Biochemist: The target is a winged helix-turn-helix transcriptional regulator from Nocardia, with the sequence MPRRNYDHFCSVSRALDVVGDRWSLLVVRELSSGPRRYSDLFADLPGISTDMLATRLRDLEQDGILIRRRVGPRAATTVYELTESGAALRPVLEALSDWGTPRLGTRRATDAVRAHWFALPLGHAVARQLPQGSATVHIGDAVFHYVIDHDTITHHDGPATDPDREFHLQLDEAIEVALGAPLTAAQAER

The starting minibinder is SYDDVAEIYIIGMEELLQDPNASEAFVKKAYKDFMDFVKKNGVDNQKLIDKHKRIYEEAMKQFQ

Modelled complex:
């Protein structure tokens, strides 16, 4: 289906022409810490249809936000990866996460949760304890790390090499920190 | 256009073929979703349709 454009000479409208469709920025969210296979994306976007995911990937690729790449032994695995242009949307995701945090409300029994979705809101808590450097975070079995320089916070798959801090949280602890609870010395000691 | 989307469906089925944890029901649903997409959008690239079908049939051998 052809995509609708606003036909507004407006930088916000132009951005929304690219990422304003349902699921588009959430696909970018799932690629923000590293490349993903189609099935990884489908599993971590609960509620998306196969038609919607395939269409969003095609459109984002055509708009230069992501590429597909062959990896692994004999190049048998296809992954999707953000381009430089797509990675430049990270501050947009941060702003949406900051704006959206007060709207989380009470977790419902039917809400899907993925540990890595907290990488955006937890970044502020980590940066308060580590203004510069790297920090590995474990949430249950999920592992990612931050790279922090006073003005920027990025997050990446897997543990950091020689991290300045390491935190271990259960999922419910990560939720509390996302809602404003401080990281504790016990979480750093585990 | 629609050929590009069909290729993404093919990539998805290739992943299922290589997934030892894929259920029979999920593989069948993935094939149905692709065929529904083909019908809805009038996809006429028989090479892509046949390719998806071959991969689906190979994936289904895991359940025999």
């Amino acid at each position: 289906m052809p995509r609708r454009n606003y036909d507004h000479f407006c930088s916000v409208s132009r951005a929304l022409d690219v990422v304003g469709d349902r699921w588009s920025l959430l696909v970018v969210r799932e690629l923000s810490s590293g490349p993903r296979r189609y099935s990884d994306l489908f599993a971590d976007l609960p509620g998306i249809s196969t038609d919607m995911l395939a269409t969003r990937l095609r459109d984002l690729e055509q708009d230069g936000i992501l590429i597909r790449r062959r990896v692994g032994p004999r190049a048998a695995t296809t992954v999707y990866e953000l381009t430089e242009s797509g990675a430049a949307l990270r501050p947009v995701l941060e702003a949406l996460s900051d704006w959206g945090t007060p709207r989380l409300g009470t977790r419902r029994a039917t809400d899907a949760v993925r540990a890595h979705w907290f990488a955006l809101p937890l970044g502020h808590a980590v940066a308060r304890q580590l203004p510069q450097g790297s920090a590995t975070v474990h949430i249950g079995d999920a592992v990612f790390h931050y790279v922090i320089d006073h003005d920027t916070i990025t997050h990446h798959d897997g543990p950091a090499t020689d991290p300045d801090r390491e935190f271990h949280l259960q999922l419910d602890e990560a939720i509390e920190v996302a809602l404003g609870a401080p990281l504790t010395a016990a979480q750093a000691e585990r | 256009s629609y050929d590009d989307v069909a290729e993404i469906y093919i990539i998805g089925m290739e992943e299922l073929l290589q997934d030892p944890n894929a259920s029979e029901a999920f593989v069948k649903k993935a094939y149905k979703d692709f065929m529904d997409f083909v019908k809805k959008n009038g996809v006429d690239n028989q090479k892509l349709i046949d390719k998806h079908k071959r991969i689906y049939e190979e994936a289904m051998k895991q359940f025999q």

Structural biologist: All the structures and outcomes here are computed rather than measured, so real binding may differ.

Biochemist: What does Gly12Tyr + Asp33Gln do to the binder?

Structural biologist: It gives a predicted gain and becomes the parent. Gly12, in the binder's first helix, only grazes target Tyr38, whereas tyrosine rests against it, plausibly filling empty space. In the second helix, Gln33 keeps contact with target Thr50 but lacks the aspartate's hydrogen bond, and binder Tyr9 now bonds to that threonine. Neither replacement can be credited alone.

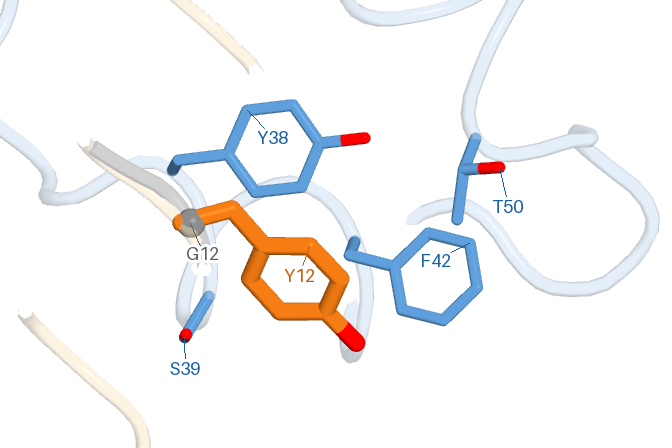
Gly12Tyr near target Tyr38, Ser39, Phe42 and Thr50, with the old residue gray, the new one orange and the target's residues blue. Throughout, dashed lines are the polar contacts of just the one model drawn; only those that persist from model to model count as bonds in the text.

Biochemist: How about Tyr2Phe + Gln18Met?

Structural biologist: Predicted binding is essentially unchanged, so the parent stays. Phenylalanine lacks the hydroxyl that bonds to the backbone of target Met1, suggesting that bond is dispensable. Binder position 18 only skims target Ala76 either way.

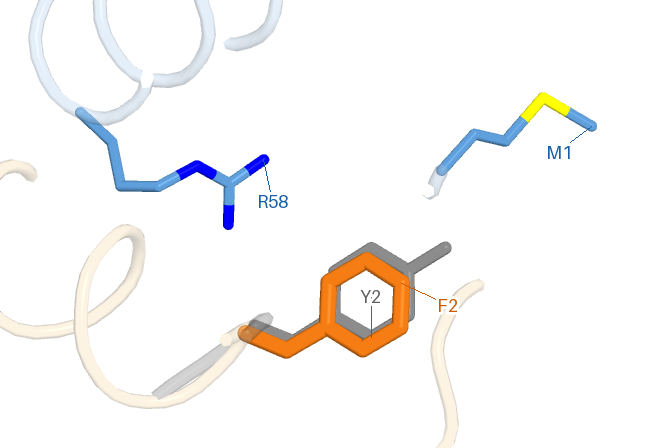
Tyr2Phe beside target Met1 and Arg58.

Biochemist: And Tyr2Ile + Ile8Phe?

Structural biologist: That is a large predicted loss, with no reliable placement of the binder. In the parent, Ile8 of the first helix nestles among target Tyr38, Ala54, Leu57 and Arg58. A rigid ring may fit that largely nonpolar patch poorly, though position 2 changes too.

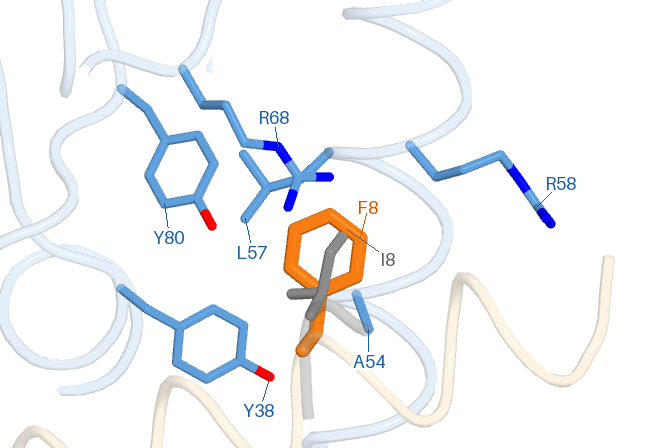
Ile8Phe with target Tyr38, Ala54, Leu57 and Arg58.

Biochemist: What happens with Tyr9Thr + Tyr12Val?

Structural biologist: The pair is predicted to destabilize the complex severely, and no trustworthy pose emerges. The parent's Tyr9 reaches target Thr50, Asp51 and Ala54, while its Tyr12 meets target Tyr38. Short, branched side chains probably cannot span those distances.

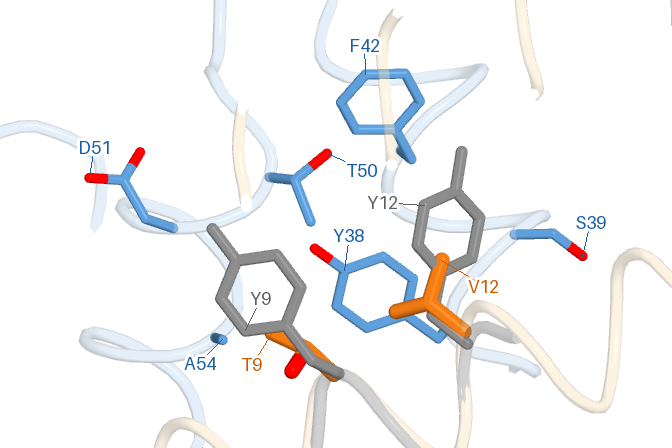
Tyr9Thr + Tyr12Val near target Tyr38, Thr50, Asp51 and Ala54.

Biochemist: What about Ile8Phe + Glu15Asp?

Structural biologist: It is a much poorer predicted binder. Phe8 keeps the isoleucine's partners and adds target Arg68 and Tyr80. Asp15, further along the helix, retains the glutamate's hydrogen bonds to target Tyr38 and Ser39. However, binder Val5 loses target Ala54, and binder Tyr9 its bond to target Thr50. The bulkier ring or the shorter acid may shift the helix, so touching more residues need not help.

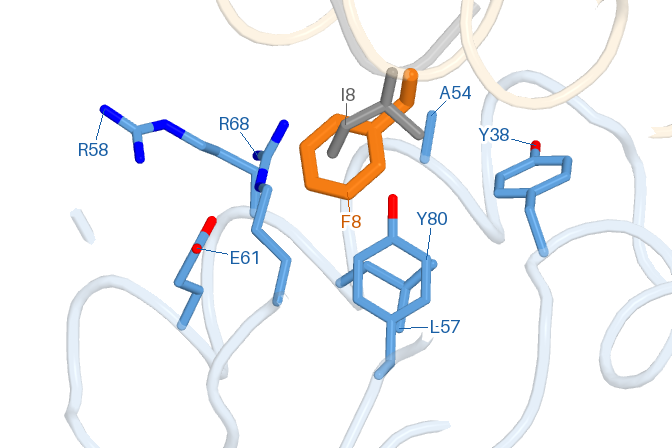
Ile8Phe amid target Tyr38, Ala54, Leu57, Arg58, Arg68 and Tyr80.

Biochemist: How does Tyr2Val + Val5Ser fare?

Structural biologist: The predicted loss is large. Val2 makes no lasting contact, and Ser5 trades the valine's packing against target Ala54 and Arg58 for a hydrogen bond to that arginine. The new bond probably cannot make up for the lost nonpolar contact.

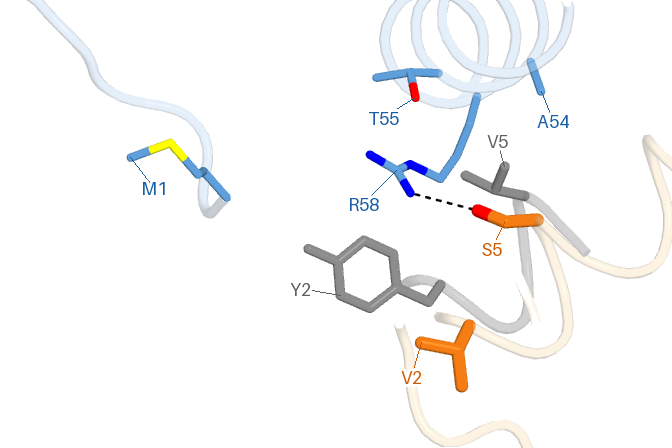
Tyr2Val + Val5Ser near target Met1, Ala54 and Arg58.

Biochemist: And in the second helix, Phe26Met + Lys40Val?

Structural biologist: This is a poorer predicted binder. The parent's Phe26 and Lys40 only brush target Phe42 and Asp51, respectively, and neither successor holds a contact. Removing a positive charge near the aspartate might matter, but such faint contacts explain little.

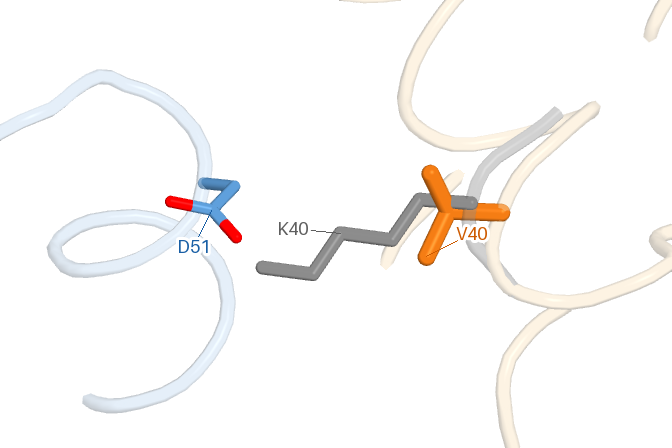
Lys40Val with target Asp51.

Biochemist: What comes of Tyr12Ile + Glu15Leu?

Structural biologist: It is predicted to destabilize the complex greatly, leaving the binder's position uncertain. The parent's Glu15 accepts hydrogen bonds from the backbone of target Tyr38 and Ser39 and from the serine's hydroxyl. Leucine can form none of them, a likely cost, and the ring at binder position 12 disappears as well.

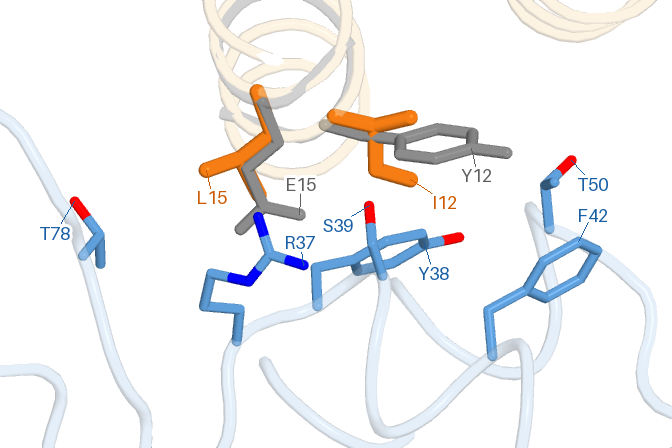
Tyr12Ile + Glu15Leu laid onto the parent's pose, near target Arg37, Tyr38 and Ser39.

Biochemist: And Tyr2Phe + Ile8Ser?

Structural biologist: That brings a large predicted loss, without a dependable pose. Since Phe2 is tolerated in an earlier round, suspicion falls on Ser8. A small polar side chain would leave the patch around target Leu57 poorly covered.

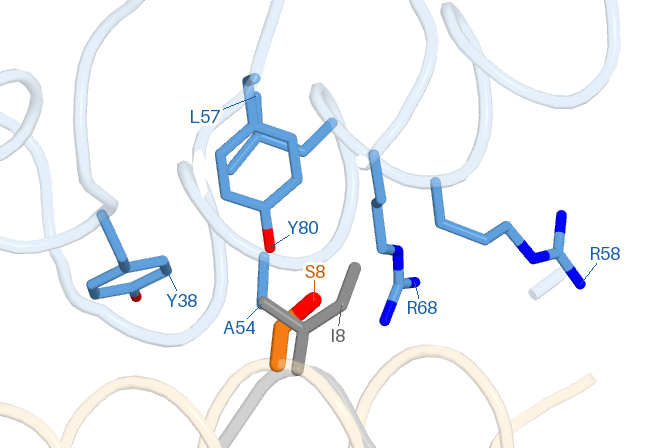
Ile8Ser with target Tyr38, Ala54, Leu57 and Arg58.

Biochemist: What does Tyr2Ala + Phe26Tyr do?

Structural biologist: The prediction hardly moves, and the parent is kept. Ala2 gives up target Met1 and just grazes target Arg58, while Tyr26 is as peripheral to target Phe42 as the phenylalanine. Position 2 apparently needs no ring, which points to positions 8 and 5 in the earlier losses involving it.

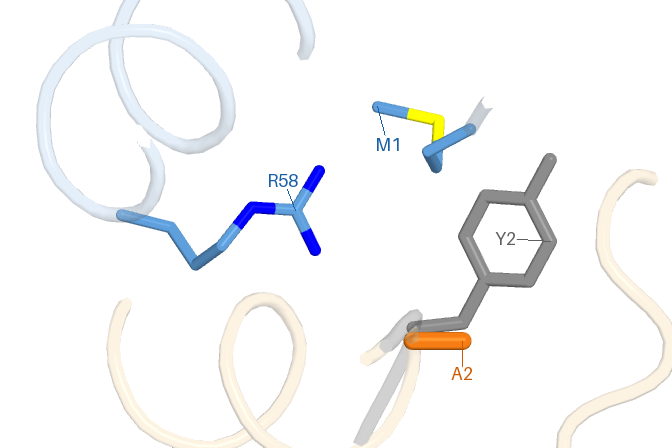
Tyr2Ala beside target Met1 and Arg58.

Biochemist: How about Ser1Ala + Phe26Leu?

Structural biologist: It is a comparable predicted binder and is not carried forward. The binder's first residue bonds to target Arg58 through its backbone, which alanine does equally well. Leu26 loses only a faint touch on target Phe42.

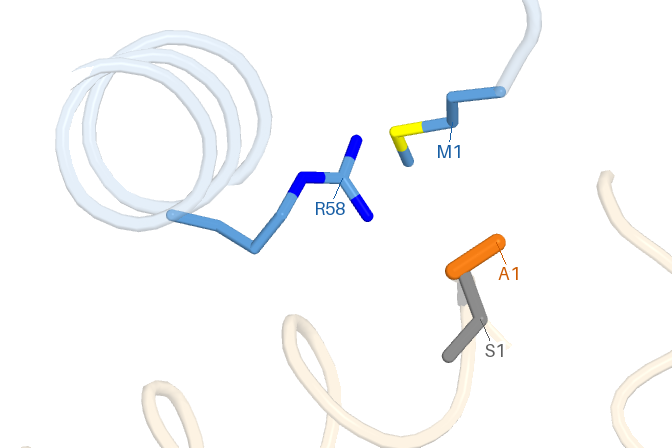
Ser1Ala near target Met1 and Arg58.

Biochemist: And Tyr9Lys + Gln33Asp?

Structural biologist: Together they are predicted to stabilize the complex, making this the new parent. Lys9 sheds the ring's packing but keeps a hydrogen bond to target Thr50 and forms a salt bridge with target Asp51. The restored Asp33 bonds to that threonine again. Binder Tyr12 also extends to target Ser39 and Thr50, and binder Phe37 meets target Asp51. Any of these could contribute.

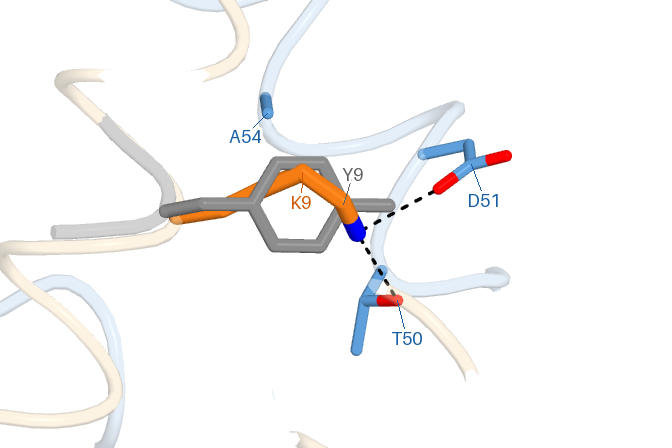
Tyr9Lys with target Thr50, Asp51 and Ala54.

Biochemist: What is the result of Ile8Leu + Tyr12Leu?

Structural biologist: A much poorer predicted binder. Leu8 leaves target Tyr38 and Leu57 and reaches target Arg68 and Tyr80, while Leu12 keeps the tyrosine's partners. Leucine branches farther from the backbone than isoleucine, so shape may matter as much as hydrophobicity, although losing the ring at 12 could also hurt.

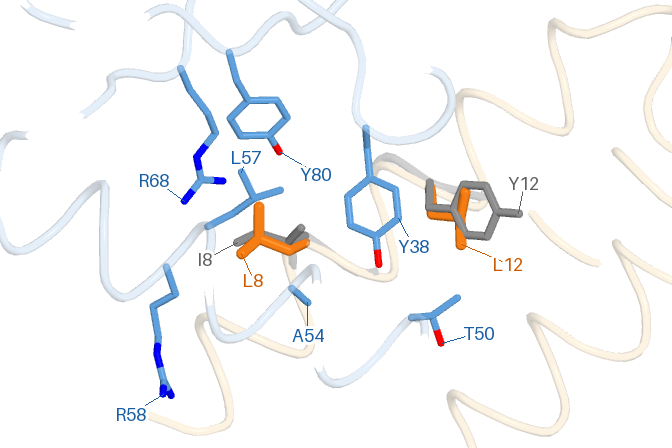
Ile8Leu + Tyr12Leu among target Tyr38, Thr50, Leu57, Arg68 and Tyr80.

Biochemist: What about Lys9Val + Phe37Leu?

Structural biologist: That gives a predicted loss. Val9 loses the lysine's hydrogen bond and salt bridge and scarcely reaches target Thr50 and Ala54. Leu37, in the second helix, still meets target Asp51, so the shortening at 9 seems the likelier cause.

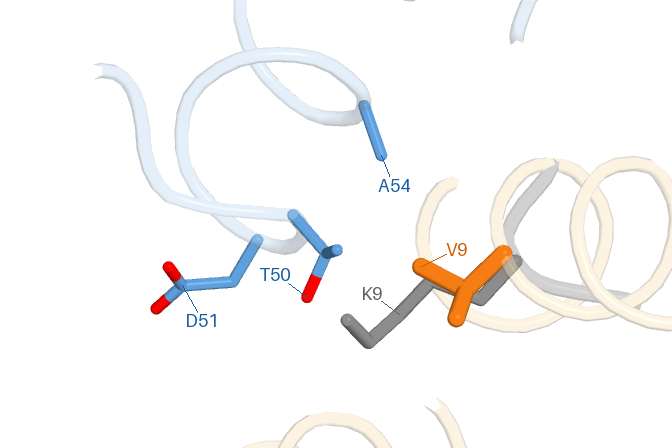
Lys9Val near target Thr50, Asp51 and Ala54.

Biochemist: And Tyr2Glu + Phe37Leu?

Structural biologist: It is predicted to destabilize the complex. Glu2 turns a glancing contact with target Arg58 into a salt bridge, but Leu37 here loses target Asp51. An exposed ion pair often adds little because water competes for both charges, and the phenylalanine at 37 may be useful.

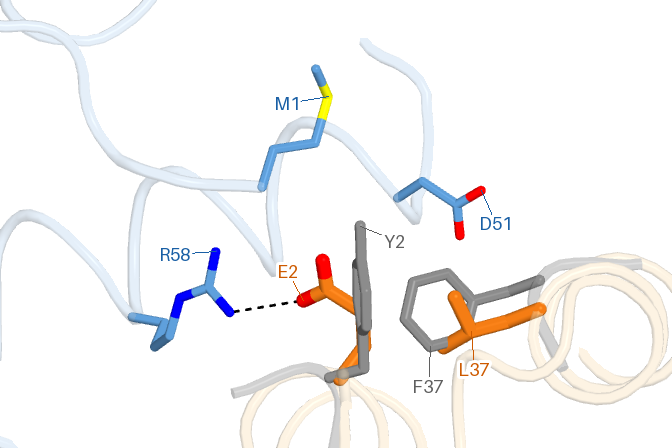
Tyr2Glu + Phe37Leu with target Met1, Asp51 and Arg58.

Biochemist: How does Val5Tyr + Ile8Tyr turn out?

Structural biologist: The predicted loss is large, and the binder finds no convincing pose. The parent's Val5 and Ile8 both lie against target Ala54 and Arg58, where bulky rings probably keep the helix from settling.

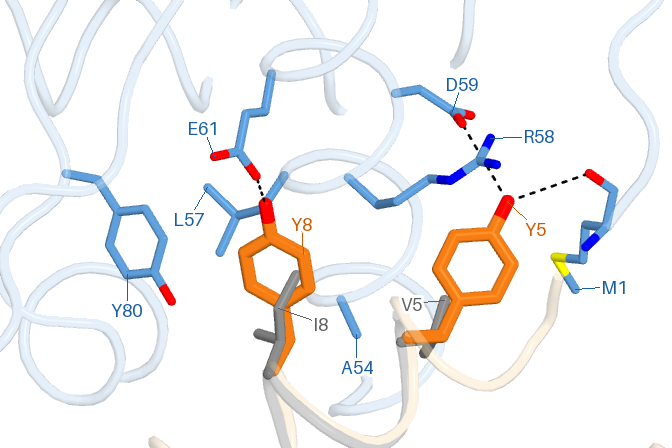
Val5Tyr + Ile8Tyr near target Ala54, Leu57, Arg58 and Tyr80.

Biochemist: What does Lys9Phe + Phe26Leu do?

Structural biologist: It is a better predicted binder and takes over as parent. Phe9 exchanges the lysine's polar bonds for broad contact with target Thr50, Asp51 and Ala54, and binder Asp33 sits closer against the threonine. Position 26 has no stable contact before or after, so the ring is the likelier contributor. Covering this surface may be worth more than pairing with its charge.

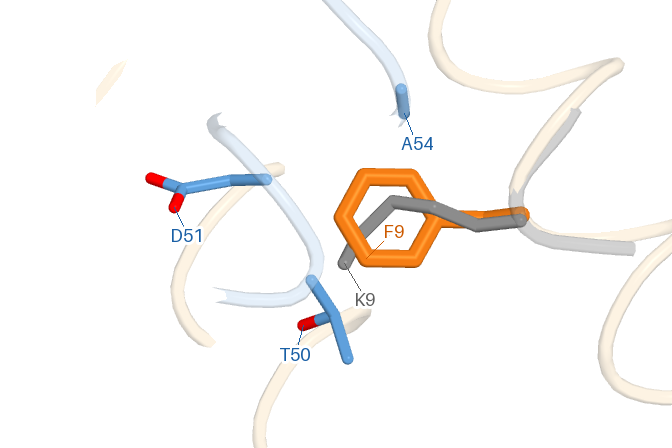
Lys9Phe with target Thr50, Asp51 and Ala54.

Biochemist: And Phe9Val + Asp33Ser?

Structural biologist: The result is a predicted loss, so the parent stands. Val9 only skims target Thr50 and Ala54, and Ser33 loses the aspartate's hydrogen bond to the threonine. Both seem too short to hold this part of the target.

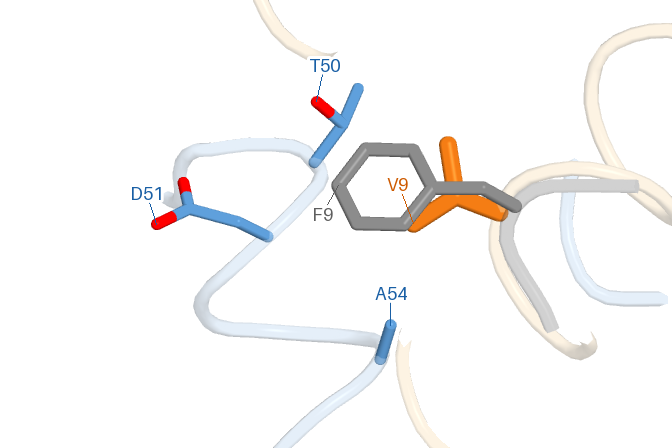
Phe9Val near target Thr50, Asp51 and Ala54.

Biochemist: Which design is best overall?

Structural biologist: The parent from the Lys9Phe + Phe26Leu round. It differs from the start by Tyr9Phe + Gly12Tyr + Phe26Leu and is a far better predicted binder, with a confidently modelled interface. Its sequence is SYDDVAEIFIIYMEELLQDPNASEALVKKAYKDFMDFVKKNGVDNQKLIDKHKRIYEEAMKQFQ

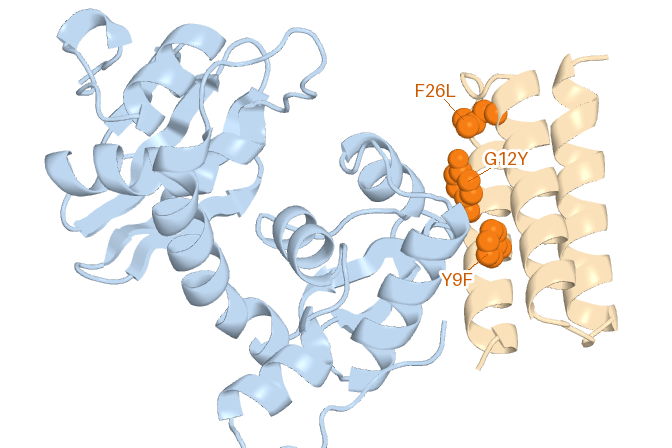
The whole final complex, with the target pale blue, the binder pale orange and side chains that differ from the start as orange spheres.

Biochemist: So what does this target want from a binder?

Structural biologist: The predictions favor an interface carried mainly by the first helix, though paired replacements make each assignment an inference. Compact, nonpolar Val5 and Ile8 suit the target's surface around Ala54, Leu57 and Arg58. Binder position 9 needs reach toward target Thr50 and Asp51: lysine serves, and phenylalanine appears better. Tyrosine is favored at 12, against target Tyr38, and glutamate at 15, bonding to the backbone of target Tyr38 and Ser39. In the second helix, Asp33 supports the interface at target Thr50, and Phe37 seems worth keeping. Binder positions 1, 2, 18 and 26 tolerate some variation.

The predictions argue against serine or tyrosine at 5, any of the tested alternatives to isoleucine at 8, short branched residues at 9, aliphatic ones at 12, and shortening or removing the acid at 15. They also discourage trading well-fitted packing for an extra polar bond.